Interviewer: What surface does the binder cover on this target, an archaeal PaREP1/PaREP8 family protein from Pyrobaculum?

Designer: A mostly helical face, with a hydrophobic patch bordered by polar and charged side chains. The binder, a 66-residue miniprotein, lays two helices across it. All structures and outcomes here are computed, with each effect drawn from comparing modelled interfaces rather than from measurement.

Interviewer: The target, possibly one domain of the protein, is: MNCLVELAAYRARYLYPKGVEPVDAYLLFREFYRQLGTPLRAVIEFKVRKIGKRPSDFLERPWLFLRYMEEALGSHNAELLVSLFADFAKKHGVPPNVATEALRSEEGWKKLAQLLRNNGAG

The starting binder is: MDKKQRRLYLKLAFSLFIQFLREVIEEMKKKKEKTGKEPELSEEVKEIIRMNPTFLVKAFIEELLQ

Co-folded model of the target and the binder:
């Protein structure tokens, strides 16, 4: 286990009550992606690699996600994924349009990140 | 997950798996035509084929029992 990861998890768990802890945009997206489950992630990642791209690209830069999903899975499945993210993000106080744009462009991603920073400061 | 989210999730999961199977079948047909031999499925593809049907059936049954 990485000691720095353990310390970060400890700080998040004990300094911020569950459900009200500050949520940065990367944690929000990665938790969404994790919650898709292994069977579905396996299909997504296989198809991303099949088009010559790396799943790590959108995990590190989530504003690439929509275009990766459109190319790998087609527009219909990409829209379903974005809708699932928007529904997930809504539970954390994110308007659906902000969530959608966050996965479409770096400008949209920065807006999401700012919104979550402001909510966490409150 | 609320009922609307579960239905959206199931729709996505079925759509992706069916799309995946169609593509695998087409690739196998092309390889067979090109090489004249029955192609082998990769271990990754085999794993996806094993994981997804069970997962999808279980999720669908759970949705019906709501």

Each trial mutates the best design so far, the reference. We begin with T54E, at a second-helix threonine with no lasting target contact. Is predicted binding increased, decreased or unchanged?

Designer: Unchanged. The glutamate finds no partner either, so T54 stays.

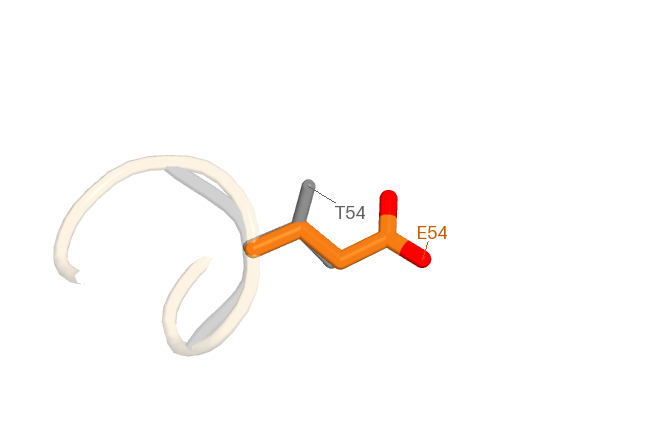
T54E, with no target residue near enough to draw; close-ups show old side chains in gray, new ones in orange and target residues in blue. Here and below, any dashes link polar atoms that lie close in one sampled model; a bond that most other predictions lack is treated as absent in the text.

Interviewer: Next is L8A+S15N+E23D, in the first helix. L8 rests on the target's S83 and L84, S15 hydrogen-bonds to its N77, and E23 forms salt bridges with its K47 and K50. Is this variant likely to gain or lose affinity?

Designer: It is predicted to gain, and becomes the reference. A8 only grazes the target's L80 and L84, N15 keeps the bond to N77, and D23 pairs with K47 while lying against K50. Shorter side chains at 8 and 23 may let the helix settle better, but no single mutation can take the credit.

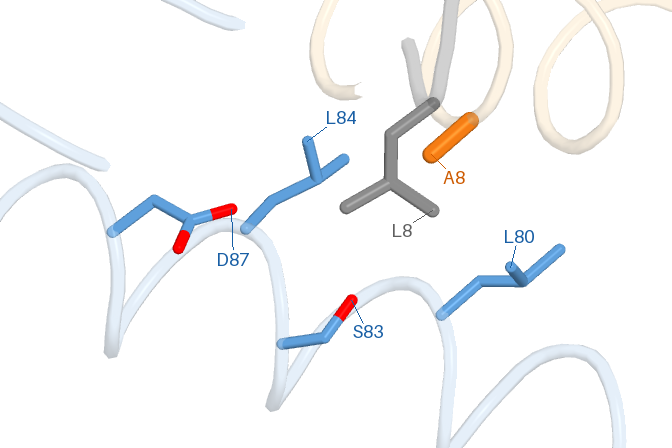
L8A beside target residues L80, S83, L84 and D87.

Interviewer: In the same helix, Q5 touches the target's D87, L12 nestles among its L40, N77, L80 and L81, and E27 pairs with its K50. Does Q5M+L12F+E27Y affect binding?

Designer: It seems to: predicted binding weakens greatly, so the reference stands. M5 touches L84 and D87, F12 keeps the leucine's neighbours, and Y27 loses the salt bridge. The binder's K11 also leaves L80, its N15 loses the bond to N77, and its L16 shifts from I44 to V43. The bulky ring may be displacing the helix, though this trial cannot isolate that.

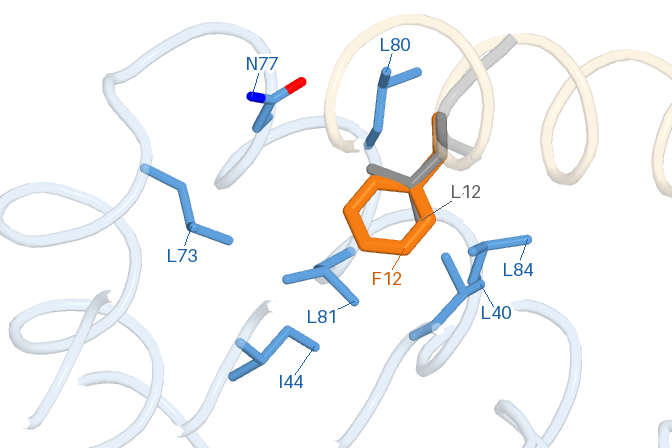
L12F among target residues including L40, N77, L80 and L81, with the old binder laid onto the new pose.

Interviewer: K34E reverses a charge late in the first helix, where the lysine makes no regular contact. Is that a stronger binder than the reference, or a weaker one?

Designer: Neither; it is predicted to bind equivalently. The glutamate is also out of the target's reach, and we keep K34.

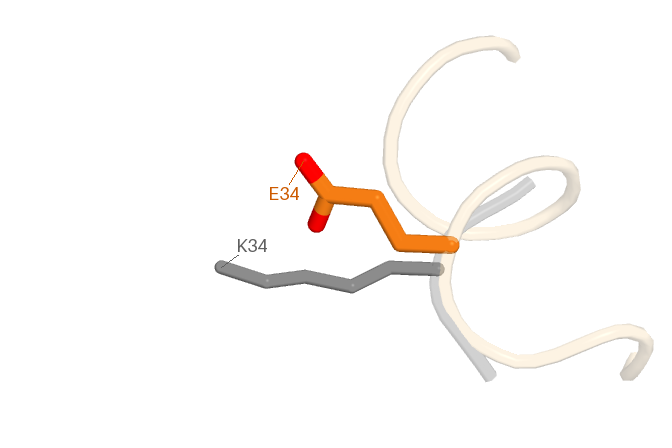
K34E, with no target residue close enough to show.

Interviewer: Now Y9I+L12K+N52P. Y9 hydrogen-bonds to the backbone of the target's L36 and leans on L36, L40 and L84. L12 sits in its leucine-rich pocket. N52, in the second helix, touches the target's P39 and bonds to its backbone. How would you classify the effect?

Designer: Predicted binding is sharply decreased, and the variant is dropped. It has no reliable pose to read contacts from. Any of the three could be responsible: isoleucine lacks tyrosine's hydroxyl, lysine brings a charge among leucines, and proline cannot donate a hydrogen bond and may distort the helix.

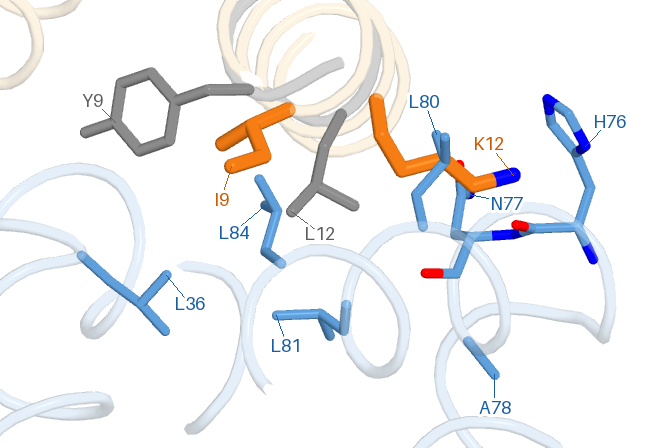
L12K and Y9I near target residues including L36, L80, L81 and L84, with the variant laid onto the earlier design's pose.

Interviewer: Midway along the first helix, Q19 lies against the target's K47 and bonds to the backbone of its L73. Would Q19E gain or lose affinity?

Designer: Likely neither; predicted affinity holds. Glutamate cannot donate to a backbone carbonyl, but it hydrogen-bonds to the target's N77 instead, perhaps an even trade. Q19 remains.

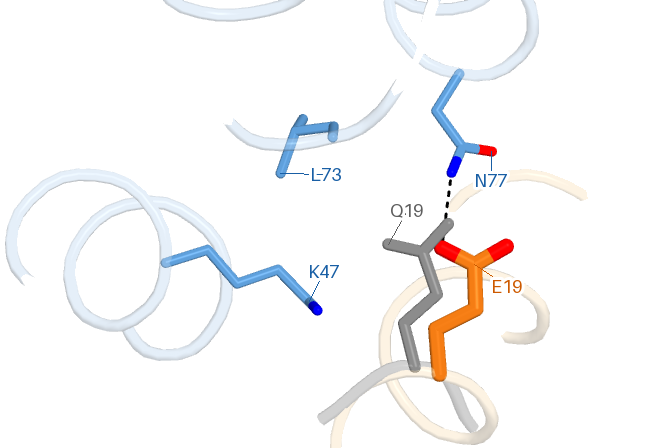
Q19E with target residues K47, L73 and N77.

Interviewer: One turn earlier, L16 presses against the target's L40, I44, L73 and N77. Tell me whether L16A affects binding.

Designer: It seems to: predicted binding improves, making this the reference. Alanine only brushes L40, V43, K47, L73 and N77, while the binder's Q19 now rests against L73. Removing hydrophobic surface often costs affinity, so I infer that leucine is too bulky here and alanine lets its neighbours fit better.

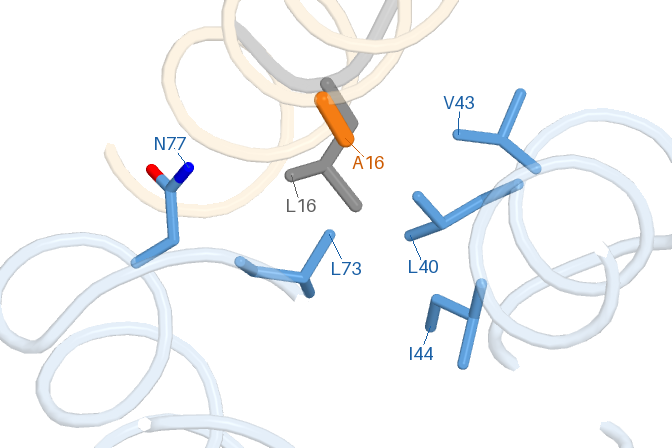
L16A facing target residues L40, V43, I44, L73 and N77.

Interviewer: K30, farther along the first helix, has no consistent partner on the target. Is K30E stronger or weaker?

Designer: Neither, by prediction. E30 stays clear of the target too, so its charge probably matters little. The lysine is retained.

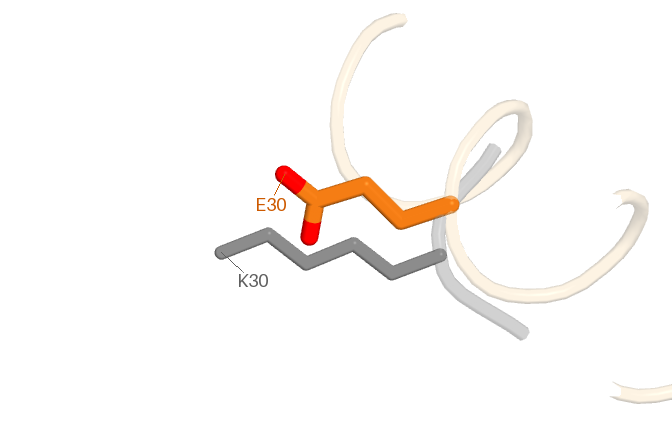
K30E, with no target residue within drawing range.

Interviewer: In the second helix, F55 covers the target's P39. Classify the effect of F55H.

Designer: Predicted binding is unchanged. Histidine covers P39 as well, suggesting that a flat ring serves even when it is more polar. The reference keeps F55.

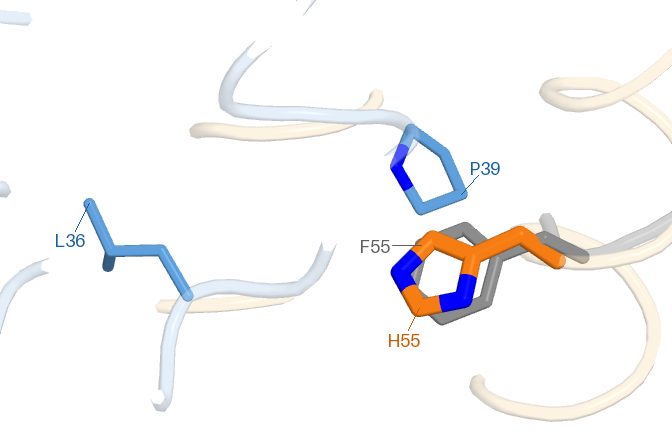
F55H beside target residues L36 and P39.

Interviewer: Back in the first helix, K11 now bonds to the target's H76 and lies along H76 and L80. Is K11R likely to gain or lose?

Designer: Its affinity is expected to hold. Arginine gives up H76 but keeps L80, so the side chain's hydrocarbon stretch may matter more than that bond. K11 stays.

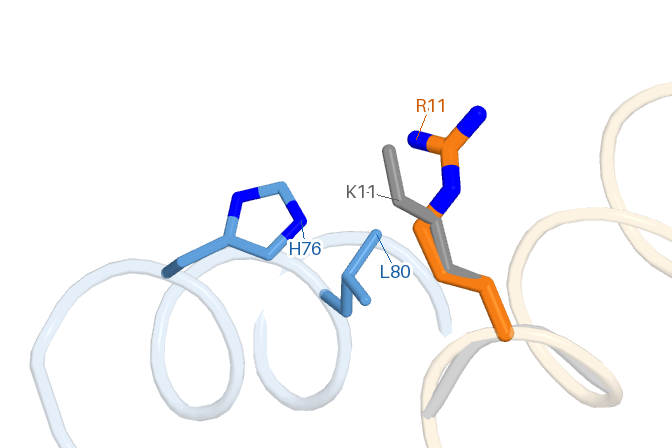
K11R with target residues H76 and L80.

Interviewer: L12V puts a smaller residue where leucine meets the target's L40, N77, L80 and L81. Does it affect binding?

Designer: It doesn't appear to in the prediction. Valine loses L40 but reaches the others. The pocket seems content with a modest aliphatic side chain, whereas phenylalanine and lysine each appear only in combinations that fare badly. We keep L12.

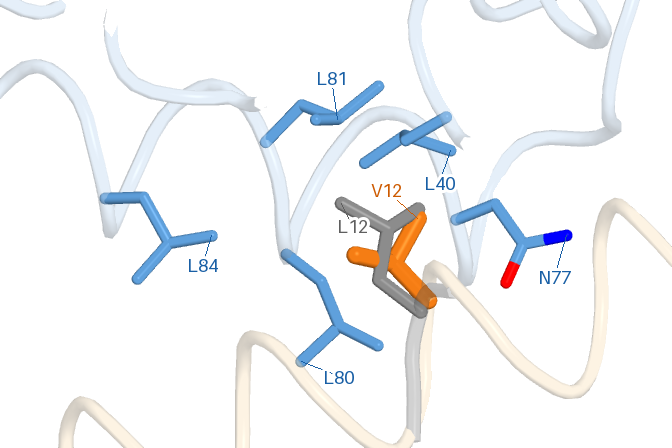
L12V among target residues L40, N77, L80, L81 and L84.

Interviewer: P53 is in the second helix, without any persistent target contact. Which describes P53V, stronger or weaker?

Designer: A stronger binder, as modelled, and the new reference. Valine doesn't engage the target either, so contacts don't explain it. Replacing proline restores a backbone amide hydrogen and might steady the helix carrying the binder's M51, N52 and F55.

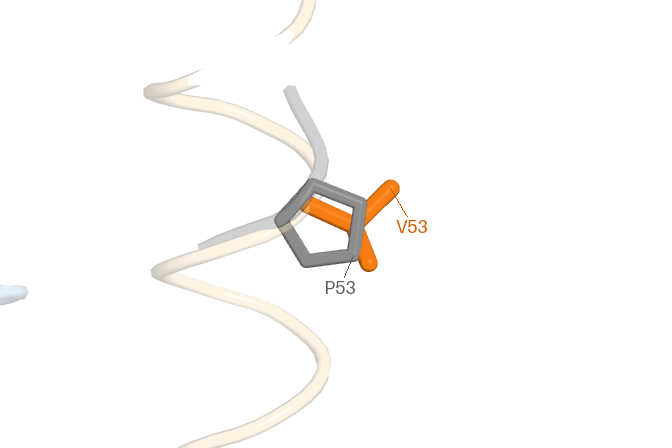
P53V, with no target residue near enough to appear.

Interviewer: N15 by now only skims the target's H76 and N77. How do you classify N15S, a return to the starting residue?

Designer: Unchanged in predicted binding, although serine hydrogen-bonds to N77. Either small polar residue seems to serve, which hints that S15N contributes little to the earlier triple mutant's gain. N15 remains.

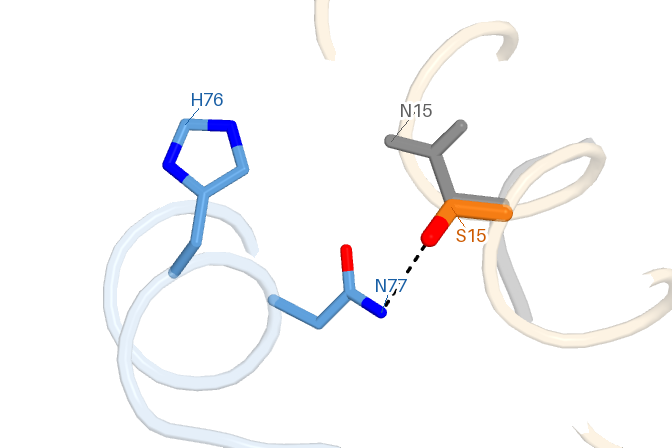
N15S next to target residues H76 and N77.

Interviewer: Consider Q5N+F17L+N52S. Q5 touches the target's D87, F17 in the first helix just reaches its V43, and N52 holds its P39 by contact and a backbone hydrogen bond. Gain or loss?

Designer: A predicted loss of affinity, so the reference stands. N5 still touches D87 and L17 settles against P39 and V43, but S52 loses P39 and merely brushes V43. The binder's Y9 also leaves L40, and its Q19 lets go of L73. Serine may be too short for the backbone bond, though the three mutations aren't separated.

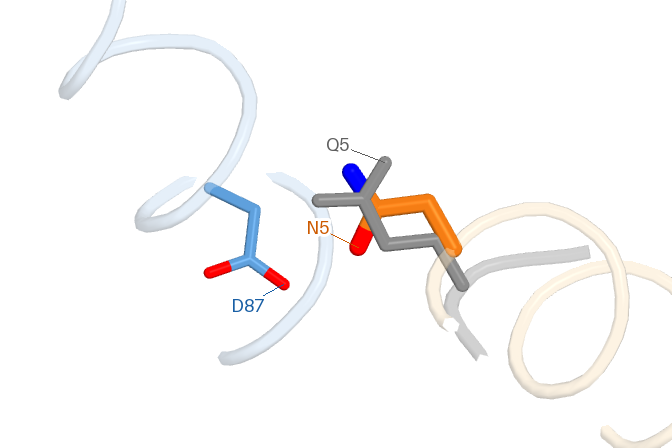
Q5N beside target residue D87.

Interviewer: E27R puts a positive charge where the binder has a salt bridge to the target's K50. Does that affect binding?

Designer: Not appreciably, according to the prediction. R27 has no stable partner, but the binder's D23 picks up a salt bridge to K50, which may compensate. So losing this bridge alone probably doesn't explain the large drop with Q5M+L12F+E27Y. E27 stays.

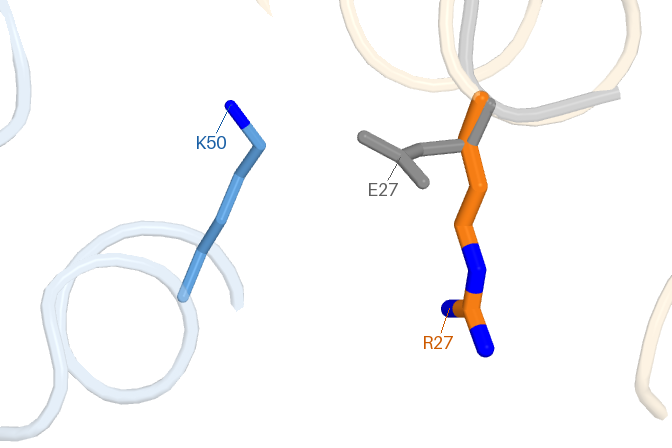
E27R near target residue K50.

Interviewer: F20, in the first helix, sits against the target's V43 and F46. Is F20L stronger or weaker?

Designer: Neither; predicted binding is equivalent. Leucine covers the same residues, so hydrophobic bulk seems sufficient without a ring. F20 is kept.

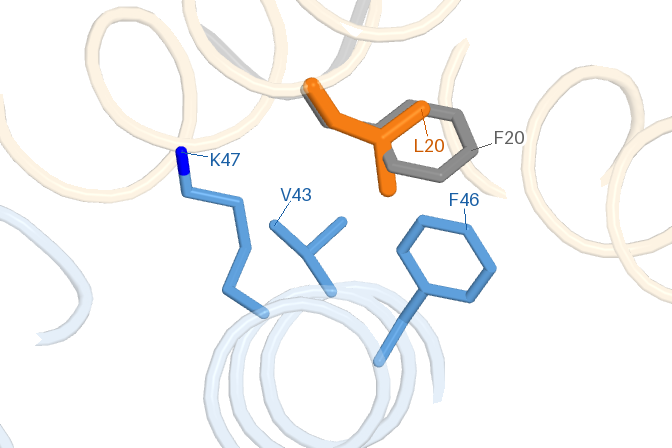
F20L with target residues V43, F46 and K47.

Interviewer: Which design comes out best overall?

Designer: The one carrying L8A+S15N+L16A+E23D+P53V. It is predicted to bind far better than the start, with a confidently modelled interface.

Its sequence is: MDKKQRRAYLKLAFNAFIQFLRDVIEEMKKKKEKTGKEPELSEEVKEIIRMNVTFLVKAFIEELLQ

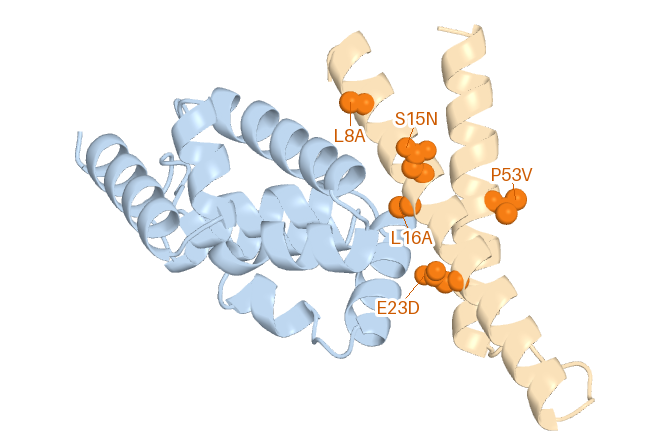
The final complex, with the target in pale blue, the binder in pale orange and side chains that differ from the start as orange spheres.

Interviewer: So what does this target want from a binder?

Designer: The predictions favor hydrophobic cover without crowding. On the binder's first helix, that means Y9 against the target's L36, L40 and L84, leucine or valine at 12 by L80 and L81, alanine rather than leucine at 16, and phenylalanine or leucine at 20 over V43 and F46. On the second, V45 and I48 meet the target's F46, while M51 and a ring at 55 cover P39.

Around that core, the best model has the binder's Y9, Q19 and N52 bonding to the target's backbone, and D23, E27 and E44 pairing with the target's K47, K50 and R49. The bonds from 19 and 27 look replaceable, and added negative charge at 30, 34 or 54 brings no predicted gain.

The predictions favor valine over proline at 53. More tentatively, since the evidence comes from combined mutations, they favor avoiding an aromatic or charged residue at 12, isoleucine at 9, and serine or proline at 52.